Substitutions in a helical minibinder against an Enterococcus BRCT domain-containing protein

The site on this Enterococcus BRCT domain-containing protein posed a mixed chemical problem: a binder had to cover nonpolar helical surfaces while accommodating the charged side chains and polar loop beside them.

Target sequence: MNFFVWLLNQSFLMFIRLVQNRGDFYVRKEREFVVFTGSLSSMTRKRAQALVTGVGWNVQHAVTKQTTLLVVGYRQTKLTDPLDQSRKKLTALALKCEGQKLQLISEKEFLLKIKESIDQLYQNVI

Starting minibinder, 78 residues: MSEALRRLRREARFLLRIQHDVATLNRAILALGRNASREEKEEAIKELENFRRDLDEIIRFLDELEEAEEEAEEEEEQ

At the start, binder helix 1 ran past target S42, R47 and L51, while helix 2 followed the target helix bearing K108, L111, K115, I118 and Y122. Each step modified the current lead, initially this design. All structures and changes in binding were computed predictions, not experimental observations.

Step 1 combined L15E and Q19K in helix 1, and the design was predicted to bind better. Binder L15 had touched target S42, and Q19 had hydrogen-bonded to target R47, but neither replacement made a steady contact. The pose shifted, giving binder R9 a hydrogen bond to target S41 and bringing binder I18 against target L51. This may explain the gain, which could not be assigned to either substitution alone. Both were carried forward.

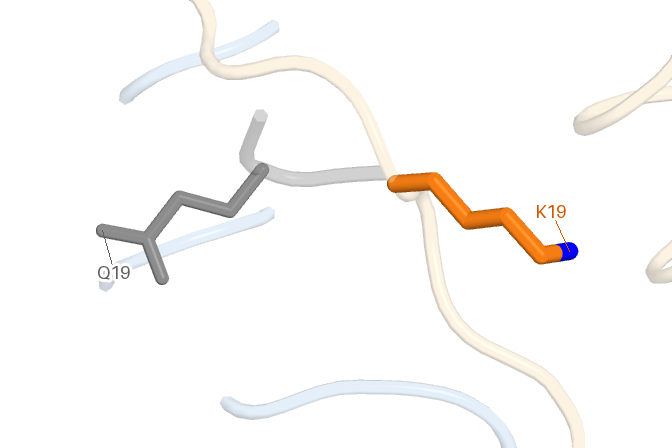
Q19K, with the old binder laid onto the new pose and no target residue near enough to draw; close-ups show old side chains in gray, new ones in orange and target residues in blue. In every panel, a dashed line is a polar contact in that particular model; only those that persist from model to model count as bonds in the text.

Step 2 introduced R52Y in helix 2, and predicted binding was weaker. Arginine had formed a salt bridge with target D119. Tyrosine touched target K115 and I118 and hydrogen-bonded to D119, but a neutral partner was probably a poor replacement for the charge pair. R52 was retained.

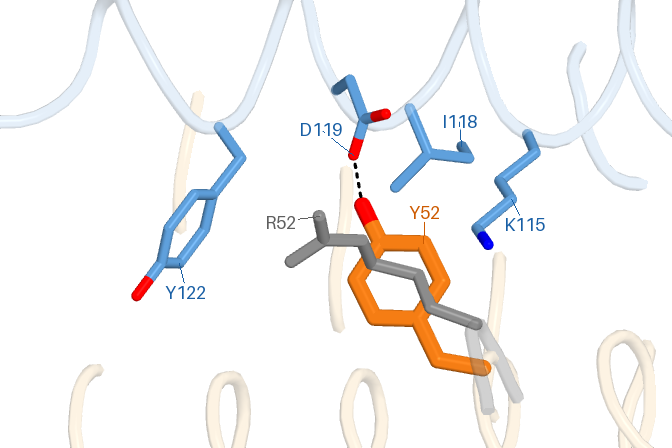
R52Y with target K115, I118, D119 and Y122.

In step 3, N26S in helix 1 left predicted binding about the same. Both side chains only grazed target G54, so shortening this one apparently mattered little. It was not adopted.

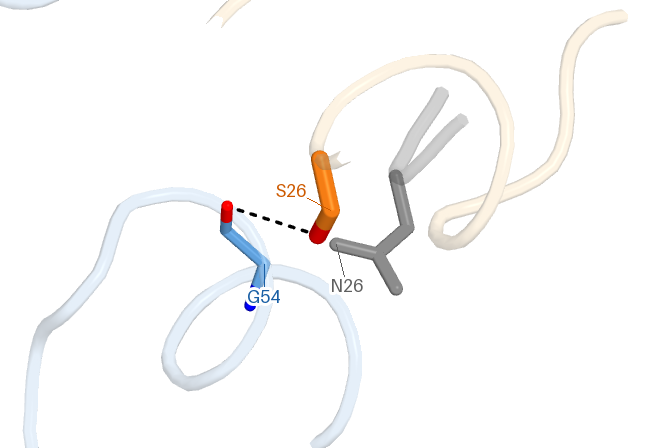
N26S with target G54.

Step 4, R17K in helix 1, ranked higher and became the current lead. Neither residue steadily contacted the target, suggesting an indirect effect. Binder E15 now lay against target T44 and formed hydrogen bonds to it, including to its backbone. These may have outweighed the lost contacts of binder R9 with target S41 and Y74, and of binder L32 with target L121.

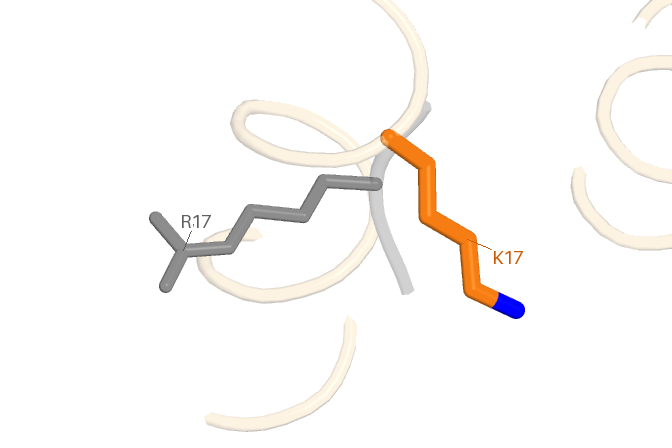
R17K, with the old binder laid onto the new pose and no target residue near enough to draw.

Step 5 paired L48Y with D63Q in helix 2, and expected affinity was essentially unchanged. Tyrosine kept leucine's contact with target I118, reached Y122 and hydrogen-bonded to D119, while glutamine replaced a salt bridge to target K108 with a hydrogen bond. The pose moved, separating binder E15 from target T44. Gains and losses may have cancelled, and neither substitution was kept.

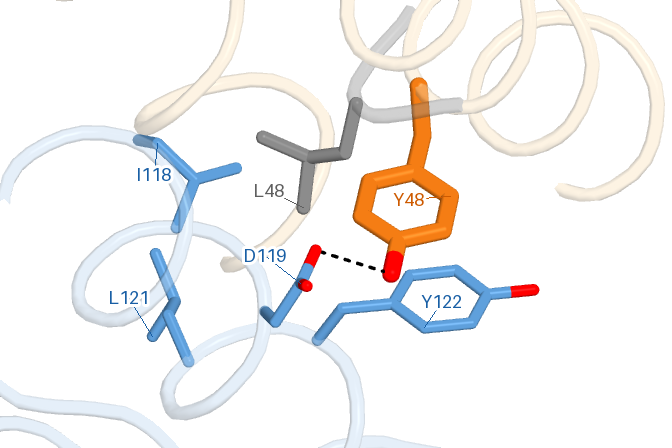
L48Y with target I118, D119, L121 and Y122.

With E11R in helix 1, step 6 was predicted to bind far better. Glutamate had touched only target S42; arginine also reached M43 and hydrogen-bonded to its backbone. Arginine is longer and can donate hydrogen bonds to a backbone carbonyl, which plausibly suited this loop. E11R joined the current lead.

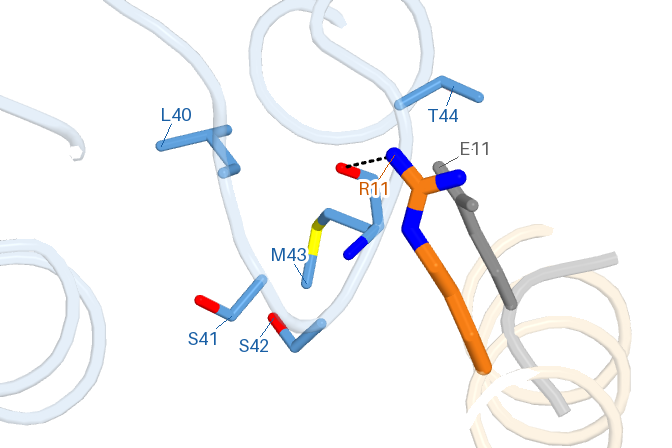
E11R with the target loop from L40 to T44.

Step 7 restored two starting residues through E15L and K19Q, and predicted binding was much weaker. In the current lead, E15 touched target M43, hydrogen-bonded to T44 and formed a salt bridge with R47. Leucine held none of these contacts, and glutamine only brushed R47, against which lysine had rested. Binder R11 also lost target M43. Disruption of this polar network was the likely cause, although the step did not separate the two substitutions. Both were discarded.

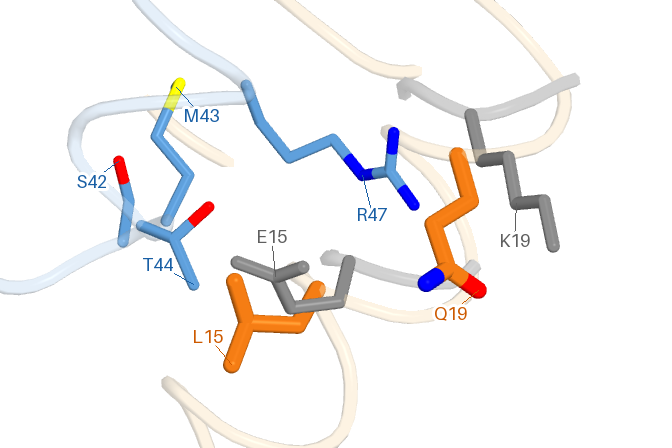
E15L and K19Q with target S42, M43, T44 and R47.

Step 8, I45L in helix 2, ranked about level with the current lead and was not kept. Both isomers lay against target Y122, V125 and I126, suggesting that this nonpolar patch accepted either shape.

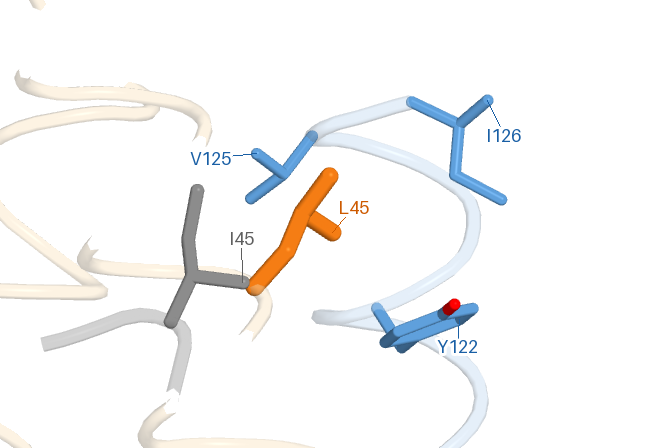
I45L with target Y122, V125 and I126.

In step 9, I58T in helix 2 was expected to reduce affinity greatly. Threonine still touched target L111, but offered it a smaller, more polar surface than isoleucine. The pose shifted, and binder R11 and E15 lost hydrogen bonds to target M43 and T44, respectively. A poorer fit here may therefore have disturbed the other helix. I58 stayed.

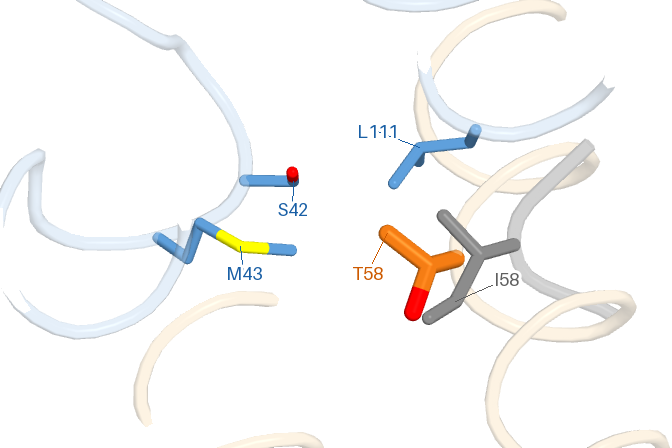
I58T with target S42, M43 and L111.

Step 10 made E15L alone, and the design ranked far lower. Leucine, which can neither accept side-chain hydrogen bonds nor pair with a charge, lost glutamate's contacts with target M43, T44 and R47. In the shifted pose, binder R11 left target M43 and binder F61 left target S42. Replacing E15 thus sufficed for a large predicted loss even with K19 present, and the substitution was rejected.

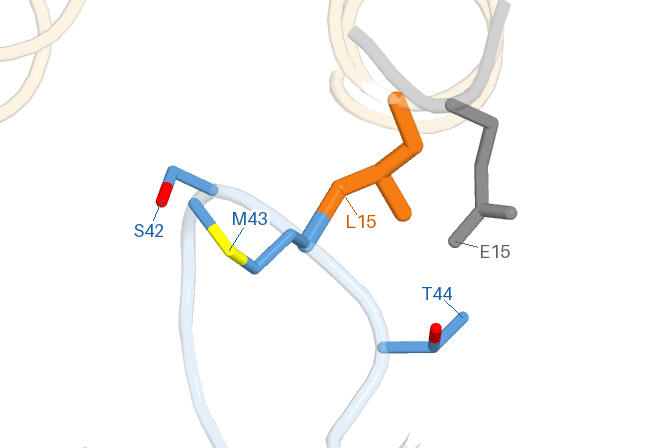
E15L with target S42, M43 and T44, the old binder laid onto the new pose.

Step 11 placed D56F in helix 2 and was predicted to bind worse. Aspartate had formed a salt bridge with target K115, whereas phenylalanine found no steady partner. Binder R52 also now lay close to K115, so removing the acid may have left two positive charges uncompensated. D56 was retained.

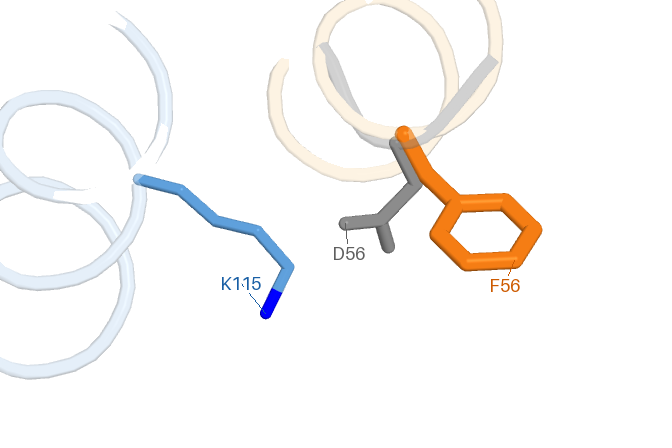
D56F with target K115.

For I59V in helix 2, at step 12, predicted binding was similar to that of the current lead. The shorter valine lost target L111 but still met K108 and L112, which apparently sufficed. The substitution was not carried forward.

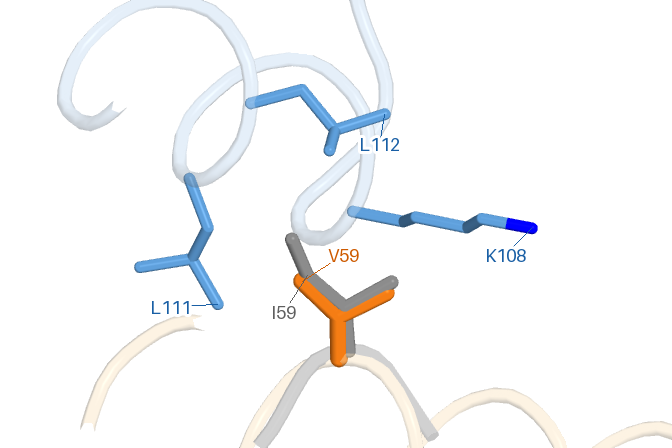
I59V with target K108, L111 and L112.

Step 13 combined E15T and G33S in helix 1 and was predicted to bind much worse. Threonine, short and uncharged, only skimmed target S42, M43 and T44, without glutamate's hydrogen bonds or salt bridge. The pose shifted, and binder R11 lost target M43. Position 33 had no steady contact before or after, making E15T the likelier cause, though an effect of G33S could not be excluded. Neither was kept.

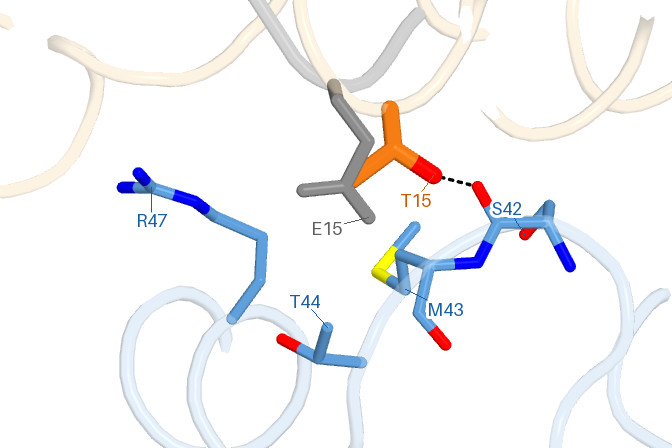
E15T with target S42, M43, T44 and R47.

At step 14, F61N in helix 2 ranked far lower and was discarded. Phenylalanine had rested on target S42, but asparagine made no steady contact. The binder moved, and its R11 lost target S42 and M43. The large ring may have helped seat the binder against this loop.

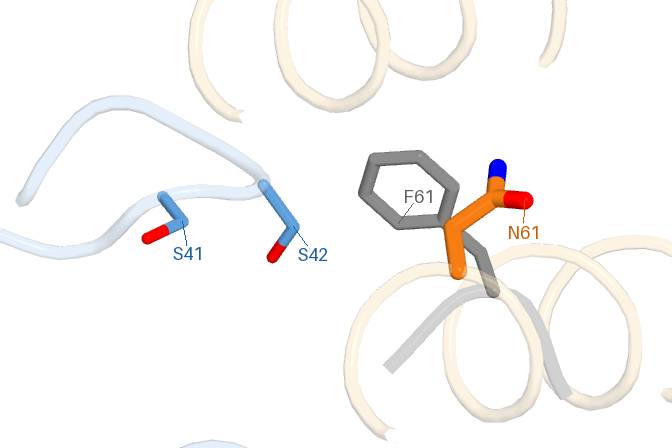
F61N with target S41 and S42.

Step 15, F14L in helix 1, was expected to reduce affinity. Leucine lost the ring's contact with target S42. Binder E15 also lost its salt bridge to target R47, which now lay near the like charge of binder K19. The bulkier F14, which was retained, may have supported the neighboring polar contacts.

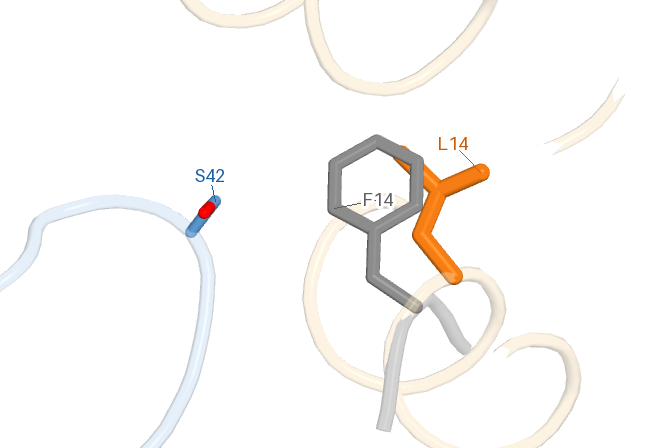
F14L with target S42.

Step 16 brought together L32I and G33A in helix 1, and predicted binding was far weaker. Isoleucine preserved leucine's contact with target V125. The pose shifted, with alanine grazing target F15 and I16 where glycine had no steady contact, and binder L30 meeting target F12. These contacts did not explain the large loss or identify the substitution responsible. Both were dropped.

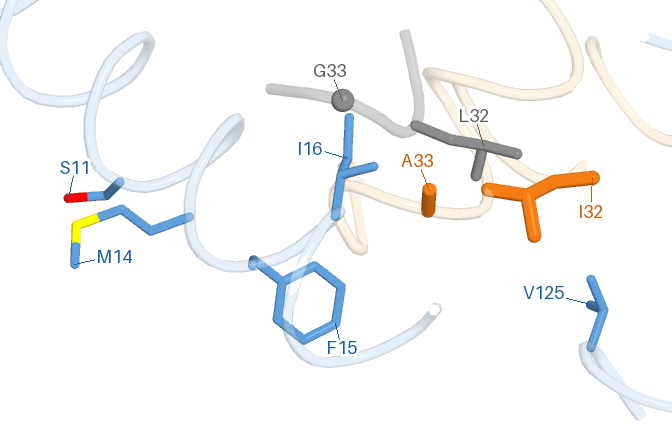
L32I and G33A with target S11, M14, F15, I16 and V125.

The best design overall came from step 6 and carried E11R, L15E, R17K and Q19K. It was predicted to bind far better than the start, with a confidently modelled interface.

Final sequence: MSEALRRLRRRARFELKIKHDVATLNRAILALGRNASREEKEEAIKELENFRRDLDEIIRFLDELEEAEEEAEEEEEQ

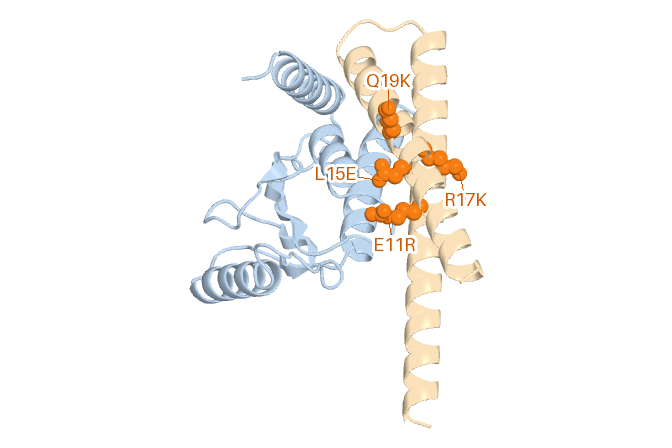
The whole final complex, with the target in pale blue, the binder in pale orange and side chains that differ from the start as orange spheres.

Taken together, the predictions favored a binder that engaged the target loop through polar side chains: arginine at position 11 for the backbone of target M43, and glutamate at 15 for target T44 and R47. Phenylalanines at 14 and 61, both against target S42, appeared to support this arrangement. Lysine was preferred to arginine at 17, probably indirectly, while the contribution of K19 was never isolated.

Along the target helices, the favored design presented nonpolar side chains at binder positions 18, 22, 25, 32, 45, 48, 51, 55, 58, 59 and 62, with some latitude in shape at 45 and 59. Beside them, binder R52, D56 and D63 paired with target D119, K115 and K108, respectively. The predictions argued against neutral replacements at 15, 52 or 56, smaller residues at 14 or 61, a small polar residue at 58, and the combination of L32I with G33A.